ErpA is an iron-sulfur cluster insertion protein, here from Baumannia cicadellinicola subsp. Homalodisca coagulata. The site in question combines a loop near its N-terminus, an acidic loop leading into a strand, and a short helix with the loop that follows it.

Target sequence: MNEMIRFPLQLTDSAINRIKTLIAEEANPHLKFRVYITGGGCSGLQYGFTFDDKVNEEDIAIEKQGVVLIVDPISLQYLLGGLVDYSEGLKGSRFFIINPNVQTTCSCGSSFSMT

Starting minibinder, 77 residues: DERDYRRLRRLFERGDARAFARRFPRYFDRNIHRLSRRDQRFLRNFYNQVRRDPSEEAMYTLYAILLILRHKLRAAQ

Backbone model:
């Protein structure tokens, strides 16, 4: 619990390895992993993941094990203290967020609400 | 204050963690009450858990709090 709060947003080894693989496939060493929040989803907010080679002025950029993670300030409030993971399973492969500071209210696992 | 925000940001970007940690509490205390009660509780929760932690991880969390606080102050104007 306290260790996750000590860093704004952490990544599992599974997530890091997948991100590195995807960046290598693009042949662009400047790609960074962007995590963001958008409206919609079952609970009104949902996590999004994309690759971006630009860092905006007010983004936070964090390097972890050779991967640069970027988050905008609006999204950061919903991600603070969280963990990015990657899963391969019967439902397919995806990145997802574990964040003890928000409540996940949708069985799909990508929607949440605050509280 | 925008001048104080820019000073704090430069300190963090230069890696001057001691100066950043020394100056951040006054900025936080001065500005936190201008947010909604929900936002105050949210940011205070994180701030109180890391404010006395000298680790690099804690400094990144304080910087995240700075960015969120400043963003919300601008949205309230």
């Amino acid at each position: 619990m306290n260790e996750m709060i000590r860093f704004p947003l952490q990544l599992t080894d599974s997530a890091i390895n997948r991100i590195k693989t995807l960046i290598a496939e693009e042949a662009n060493p400047h790609l960074k992993f962007r995590v963001y929040i958008t409206g919609g989803g079952c609970s009104g907010l949902q996590y999004g993941f994309t690759f971006d080679d630009k860092v905006n002025e007010e983004d936070i950029a964090i390097e972890k094990q050779g991967v640069v993670l970027i988050v905008d300030p609006i999204s950061l409030q919903y991600l603070l203290g969280g963990l990015v993971d990657y899963s391969e399973g019967l439902k397919g492969s995806r990145f997802f967020i574990i964040n003890p500071n928000v409540q996940t209210t949708c069985s799909c696992g990508s929607s949440f609400s605050m509280t | 204050d925008e001048r104080d925000y820019r000073r704090l940001r430069r300190l963090f970007e230069r890696g001057d963690a001691r100066a950043f940690a020394r100056r951040f509490p006054r900025y936080f205390d001065r500005n936190i009450h201008r947010l909604s009660r929900r936002d105050q509780r949210f940011l205070r929760n994180f701030y109180n858990q890391v404010r006395r932690d000298p680790s690099e991880e804690a400094m990144y969390t304080l910087y995240a709090i700075l960015l969120i606080l400043r963003h919300k102050l601008r949205a309230a104007q």

Nobody has measured binding here: every structure and outcome below is a computed prediction. Each candidate makes one or more swaps in the working design, the best binder so far.

The binder's Lys72, on helix 4, hydrogen-bonds to target Gln77. What does Lys72 to Leu do to the strength of the complex?

Prediction: Nothing notable. Leucine only grazes Gln77, which suggests the hydrogen bond is worth little. The starting sequence remains the working design.

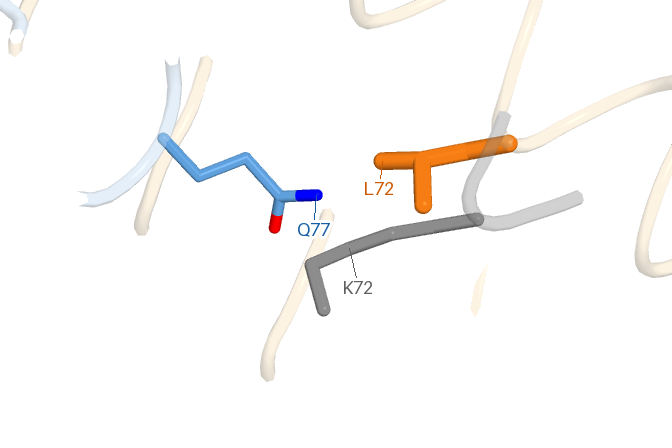
Lys72 to Leu beside target Gln77, with the old side chain gray, the new one orange and the target blue. Throughout, dashed lines are the polar contacts of just the one model drawn; a bond that most other predictions lack is treated as absent in the text.

Ala64, also on helix 4, nestles against target Pro8 and Leu76. True or false: the Ala64 to Tyr variant binds less tightly than the working design.

Prediction: True, far less tightly. No reliable binding arrangement emerges, probably because a space that suits a methyl group cannot hold an aromatic ring.

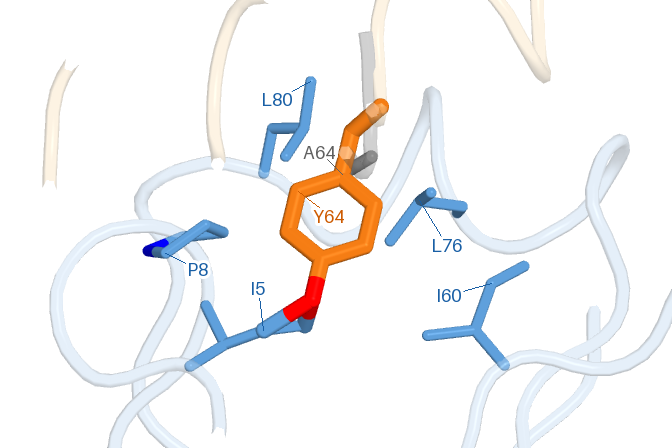
Ala64 to Tyr among target Pro8, Ile60, Leu76 and Leu80.

The binder's Arg38 rests on target Met114, Asp53 forms a salt bridge with target Arg6, Ala58 brushes that arginine, and His71 lies against target Pro73 and Ile74. What would you expect from combining Arg38 to Ser, Asp53 to Glu, Ala58 to Trp and His71 to Tyr?

Prediction: Probably weaker binding. Tryptophan reaches target Ile5 and Arg6, but the Met114 and Pro73 contacts go, as does position 53's salt bridge. The losses may outweigh the gains, though no single swap can be blamed.

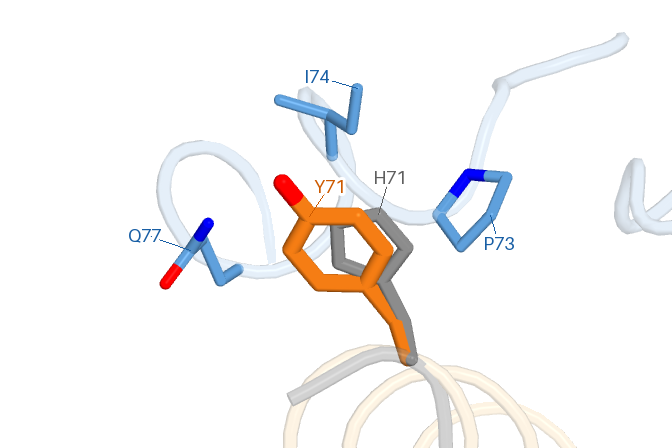
His71 to Tyr near target Pro73, Ile74 and Gln77.

The next candidate combines Tyr5 to Phe, Phe46 to Tyr, Gln49 to Ala and Lys72 to Leu. On the target, the old residues respectively graze Glu58, touch Leu80 and Asn101, lean on Ile5 and hydrogen-bond to Gln77. Is this likely to make the binder stickier?

Prediction: No, likely unchanged. Tyr46 hydrogen-bonds to target Asn101 and the Leu80 backbone, and Ala49's backbone bonds to target Asn2. Such bonds may merely replace ones made with water.

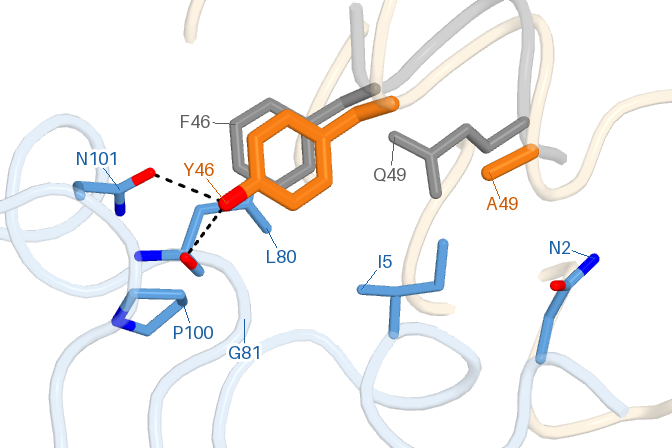
Phe46 to Tyr and Gln49 to Ala with target Asn2, Ile5, Leu80 and Asn101.

The binder's Thr61, on helix 4, hydrogen-bonds to the backbone of target Ile5 and Arg6. What does Thr61 to Glu do to the complex?

Prediction: Weakens it greatly, leaving no dependable pose. Glutamate lacks threonine's hydrogen-bond donor and probably forces a longer, charged side chain against the target backbone.

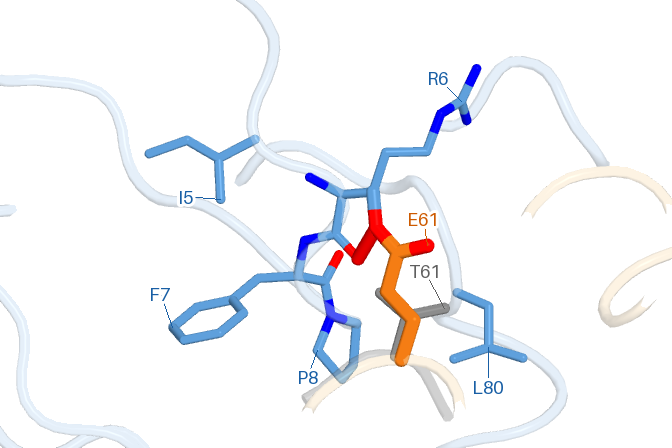
Thr61 to Glu beside target Ile5, Arg6, Phe7 and Pro8.

On helix 3, the binder's Phe46 touches target Leu80 and Asn101. True or false: Phe46 to Tyr alone loosens binding.

Prediction: False; binding is roughly equal. The hydroxyl again bonds to Asn101 and the Leu80 backbone, apparently without net benefit.

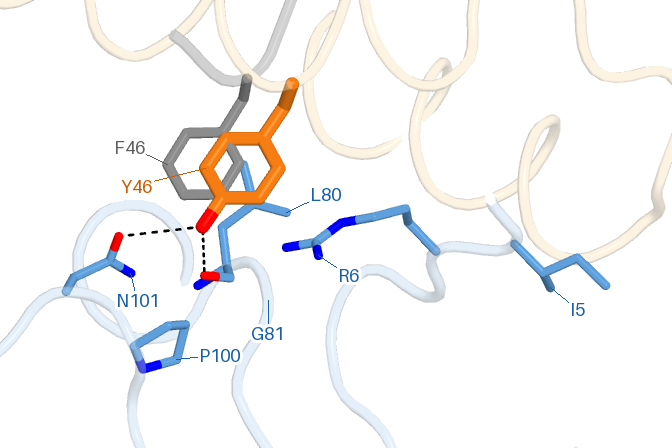
Phe46 to Tyr with target Leu80, Gly81 and Asn101.

The binder's Arg9 and Arg74 form salt bridges with target Glu57 and Glu58, respectively, while Arg38 meets target Met114 and Lys72 bonds to target Gln77. What, if anything, would you expect from Arg9 to His, Arg38 to Gly, Lys72 to His and Arg74 to Val?

Prediction: Probably nothing. Both bridges disappear, but His72 keeps the Gln77 bond and the binder's Arg6 pairs with target Glu57. These polar contacts seem replaceable.

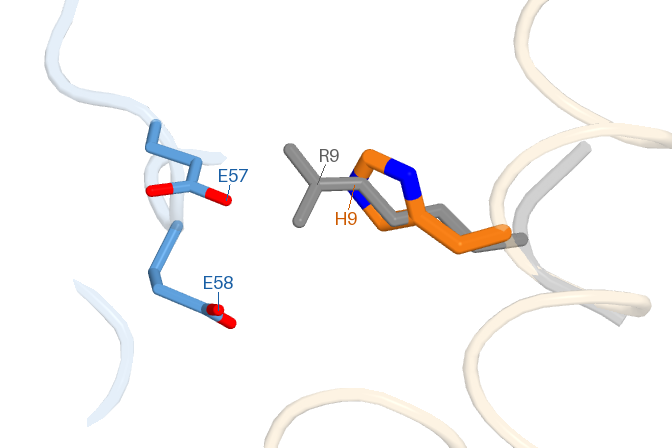
Arg9 to His near target Glu57 and Glu58.

The working design still has Lys72 bonded to target Gln77. Is Lys72 to Thr likely to make it stickier?

Prediction: No, likely unchanged. Threonine hardly reaches Gln77, another sign that this bond is dispensable.

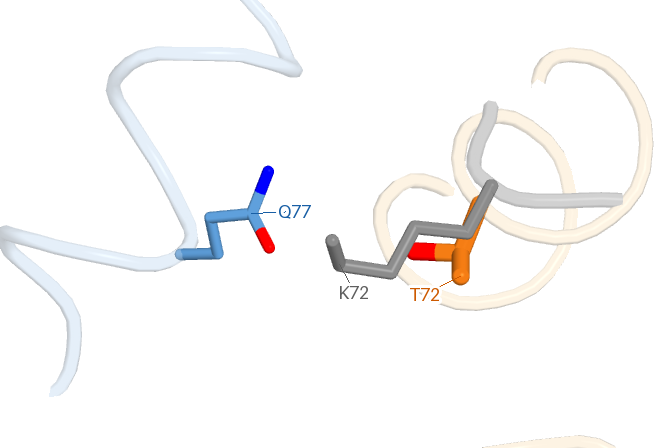
Lys72 to Thr beside target Gln77.

Along helix 4, Leu67 covers target Ile60, Arg70 pairs with target Glu58, and Lys72 bonds to target Gln77. What do Leu67 to Arg, Arg70 to Tyr and Lys72 to Tyr do to the complex?

Prediction: They weaken it, and the binder's placement becomes uncertain. Putting a charge against greasy Ile60 is one plausible cause, but the three effects cannot be separated.

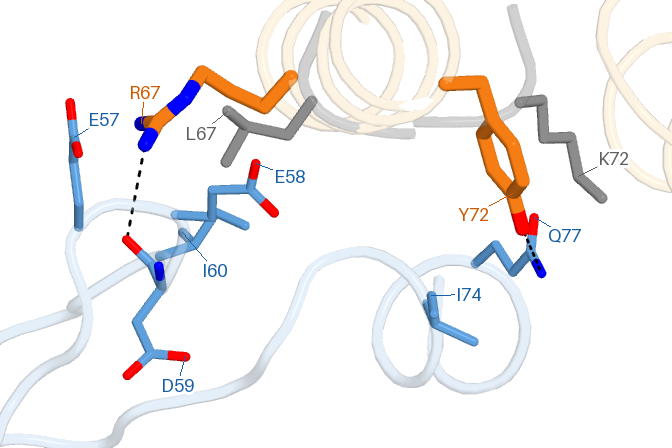
Leu67 to Arg and Lys72 to Tyr with target Glu58, Ile60 and Gln77.

Pro25 sits in the binder's helix 2, with no lasting target contact. True or false: the Pro25 to Glu variant binds less tightly.

Prediction: False; it binds more tightly and becomes the working design. Glu25 also stays off the target, though the binder's Leu67 gains contact with target Leu76. Proline disrupts helical hydrogen bonding, so replacing it may steady the fold.

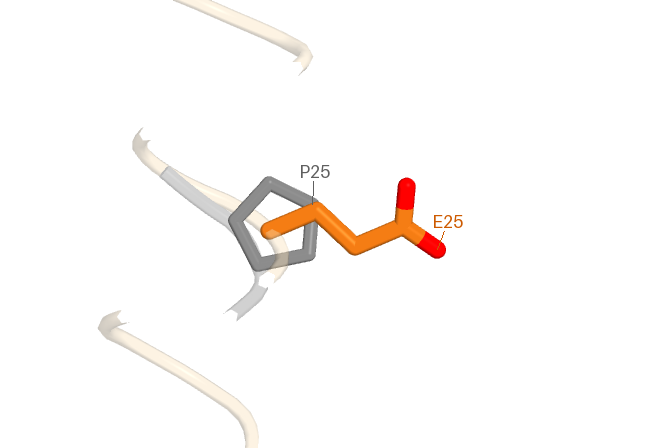
Pro25 to Glu, with no target residue close enough to draw.

The binder's Phe46 now touches target Leu80, Gly81 and Asn101, while Pro54 in a loop and Leu66 on helix 4 have no steady target partner. What would you expect from Phe46 to His, Pro54 to Leu and Leu66 to Phe?

Prediction: Stronger binding, and all three carry forward. His46 keeps only Leu80, while the binder's Tyr5 engages target Glu57 and its Asp53 meets target Ile5. The binder may settle differently, but the contacts do not show which swap is responsible.

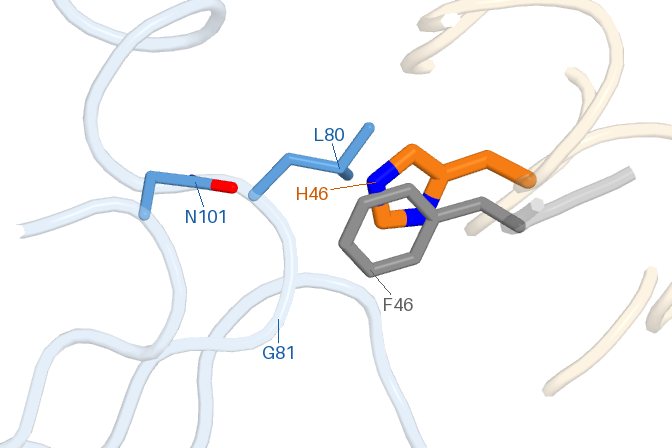
Phe46 to His with target Leu80, Gly81 and Asn101.

The binder's loop residue Ser55 grazes target Ile5, and its Glu57 lies along target Ile5, Arg6 and Phe7. Its Leu67 touches target Glu58 and Ile60, and Lys72 bonds to target Gln77. Are Ser55 to Ile, Glu57 to Ile, Leu67 to Lys and Lys72 to Tyr likely to make it stickier?

Prediction: No, likely far less sticky, with no trustworthy pose. Removing an acid near target Arg6 and adding a charge near Ile60 are both suspects.

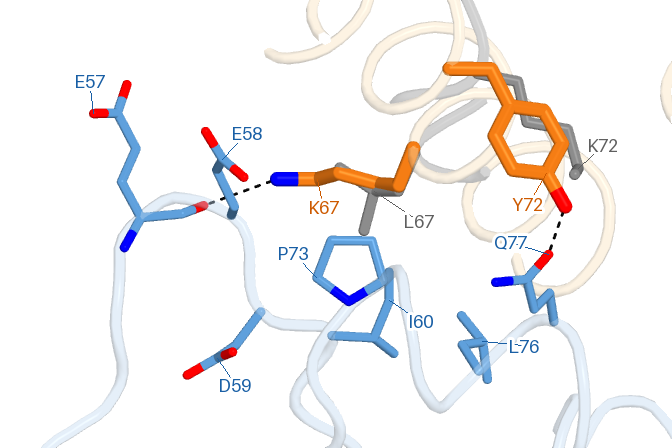
Leu67 to Lys and Lys72 to Tyr near target Glu58, Ile60, Leu76 and Gln77.

Now take the binder's Glu57 alone, on helix 4 against target Ile5, Arg6 and Phe7. What does Glu57 to Leu do to the complex?

Prediction: Weakens it sharply. No convincing arrangement is found, suggesting that a hydrocarbon cannot stand in for an acid beside the target's arginine.

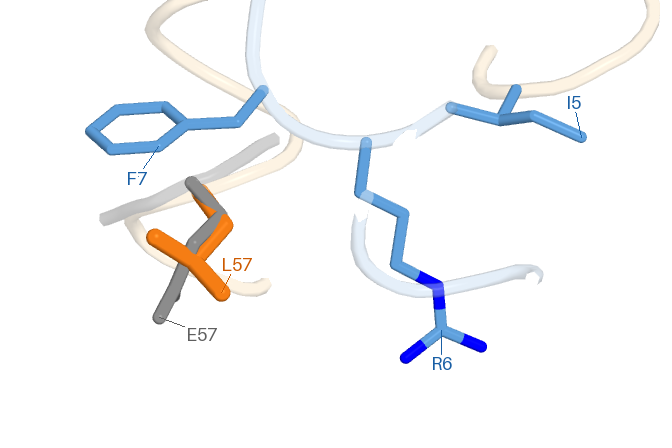
Binder Glu57 to Leu beside target Ile5, Arg6 and Phe7.

The binder's Arg7 has no steady target contact, His46 touches target Leu80, and Tyr60 spans target Phe7, Pro8, Ile60 and Ile62. True or false: combining Arg7 to Ala, His46 to Ala and Tyr60 to Leu loosens binding.

Prediction: True, by a large margin. Ala46 only skims target Ile5 and Leu80. Leu60 keeps tyrosine's neighbors but may fill the space between them less well. Either loss of bulk could contribute.

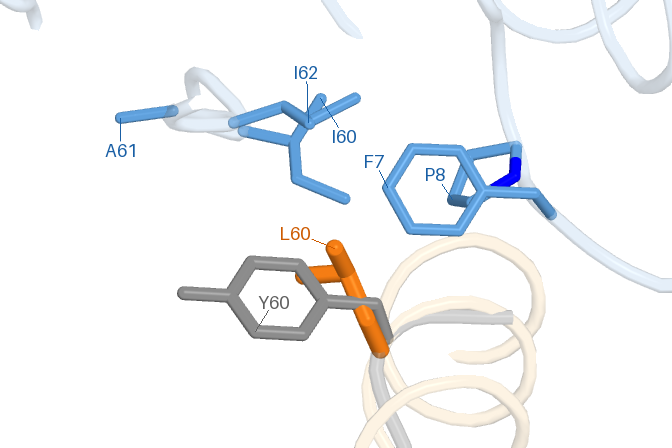
Tyr60 to Leu among target Phe7, Pro8, Ile60 and Ile62.

The binder's Arg7 on helix 1, Arg52 in a loop, and Met59 and Leu69 on helix 4 all lack steady target contacts. What, if anything, would you expect from Arg7 to Ala, Arg52 to His, Met59 to Leu and Leu69 to Met?

Prediction: Slightly stronger binding, so all four join the working design. The new residues also stay off the target, and the contacts do not explain the gain.

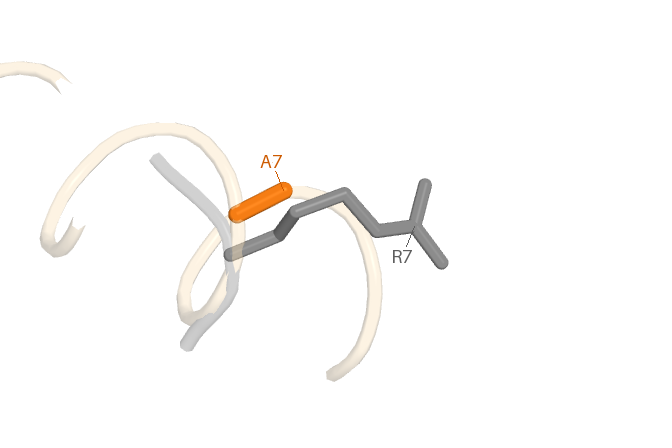
Arg7 to Ala, with no target residue near enough to show.

On helix 4, Tyr60 still spans target Phe7, Pro8, Ile60 and Ile62. Is Tyr60 to Met likely to make the binder stickier?

Prediction: No, likely much less sticky. Methionine reaches Phe7, Pro8 and Ile62 but loses target Ile60. A flexible chain seems a poor substitute for a broad, rigid ring on this hydrophobic patch.

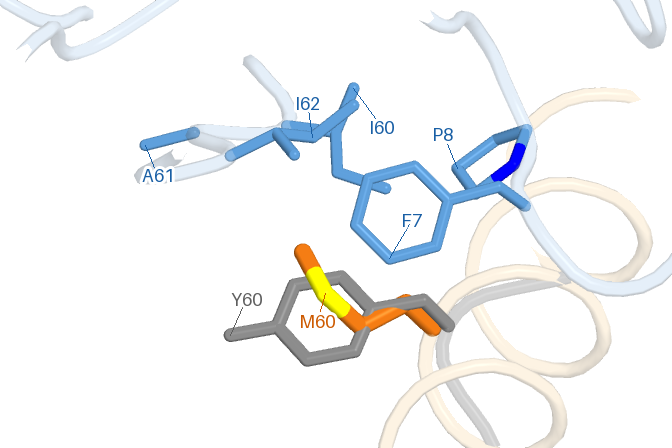
Tyr60 to Met among target Phe7, Pro8, Ile60 and Ile62.

The binder's Tyr5, on helix 1, rests against target Glu57 and hydrogen-bonds to its backbone. What does Tyr5 to Phe do to the complex?

Prediction: Strengthens it, and the swap is kept. The ring stays against Glu57 without the hydrogen bond. Perhaps the hydroxyl costs more to pull out of water than its bond repays, though the contacts alone cannot say.

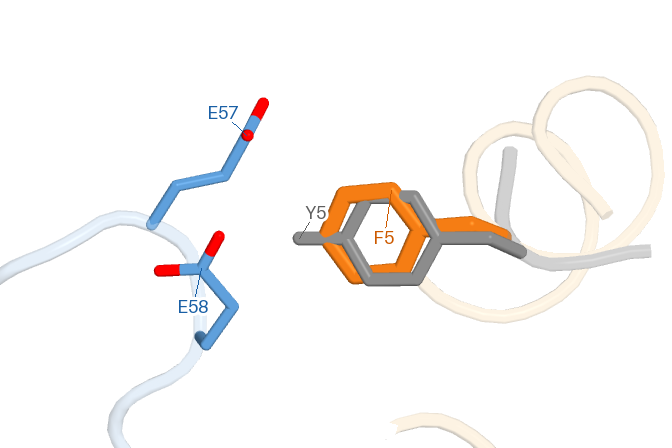
Tyr5 to Phe near target Glu57 and Glu58.

On helix 4, Tyr60 now touches target Phe7, Pro8 and Ile62, Ala64 meets target Pro8 and Leu76, and Ile68 meets target Leu76 and Gln77. True or false: Tyr60 to Val, Ala64 to Met and Ile68 to Trp together loosen binding.

Prediction: True, severely, and the binder finds no reliable placement. Losing the ring while enlarging the other two side chains probably spoils the fit of this helix face.

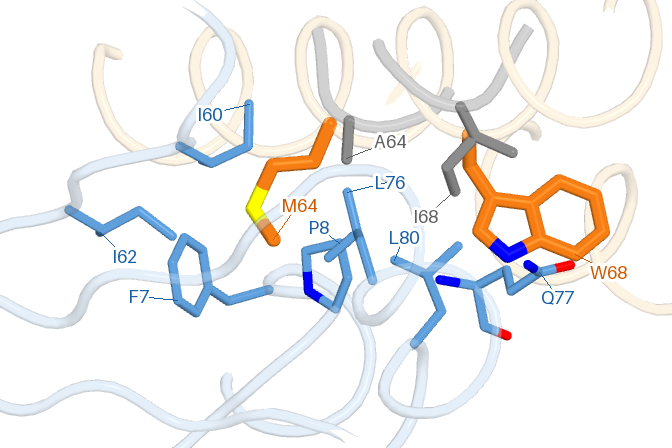
Ala64 to Met and Ile68 to Trp with target Pro8, Leu76, Gln77 and Leu80.

The binder's Glu57 still lies along target Ile5, Arg6 and Phe7. What would you expect Glu57 to Val to do?

Prediction: Weaken binding greatly. Valine touches the same residues, although the binder's Glu56 loses target Phe7. As with leucine, the missing negative charge near Arg6 may be the problem.

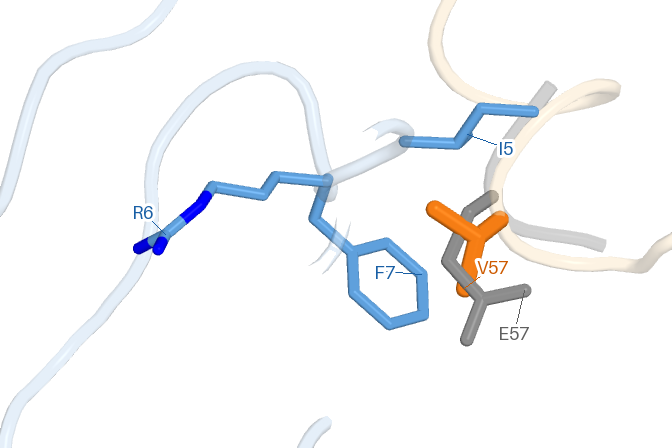
Binder Glu57 to Val beside target Ile5, Arg6 and Phe7.

The best design overall carries Tyr5 to Phe, Arg7 to Ala, Pro25 to Glu, Phe46 to His, Arg52 to His, Pro54 to Leu, Met59 to Leu, Leu66 to Phe and Leu69 to Met. It is predicted to bind far better than the start, with a confidently modelled interface.

Final sequence: DERDFRALRRLFERGDARAFARRFERYFDRNIHRLSRRDQRFLRNHYNQVRHDLSEEALYTLYAIFLIMRHKLRAAQ

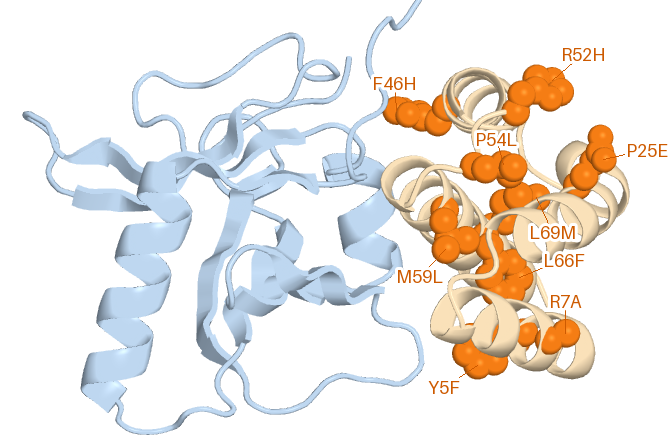
The final complex, with the target pale blue, the binder pale orange and side chains that differ from the start as orange spheres.

So what does ErpA want from a binder? The predictions favor keeping the central face of helix 4 intact: an aromatic tyrosine at 60 over target Phe7, Pro8 and Ile62, a threonine at 61 bonding to the target backbone, a tiny alanine at 64 against target Pro8 and Leu76, and a glutamate at 57 beside target Arg6. Medium-sized hydrophobic residues at 67 and 68 appear to suit target Ile60 and Leu76, though that evidence comes only from combined swaps.

Around this core, the predictions favor phenylalanine over tyrosine at binder position 5 and glutamate over proline at 25. Position 46 accepts several ring side chains, and position 72 can give up its hydrogen bond. Extra hydrogen bonds at the edge bring no dependable modelled gain. The swaps to avoid are a hydrocarbon at 57, a nonaromatic residue at 60, a long acid at 61, bulk at 64 and, more tentatively, a positive charge at 67.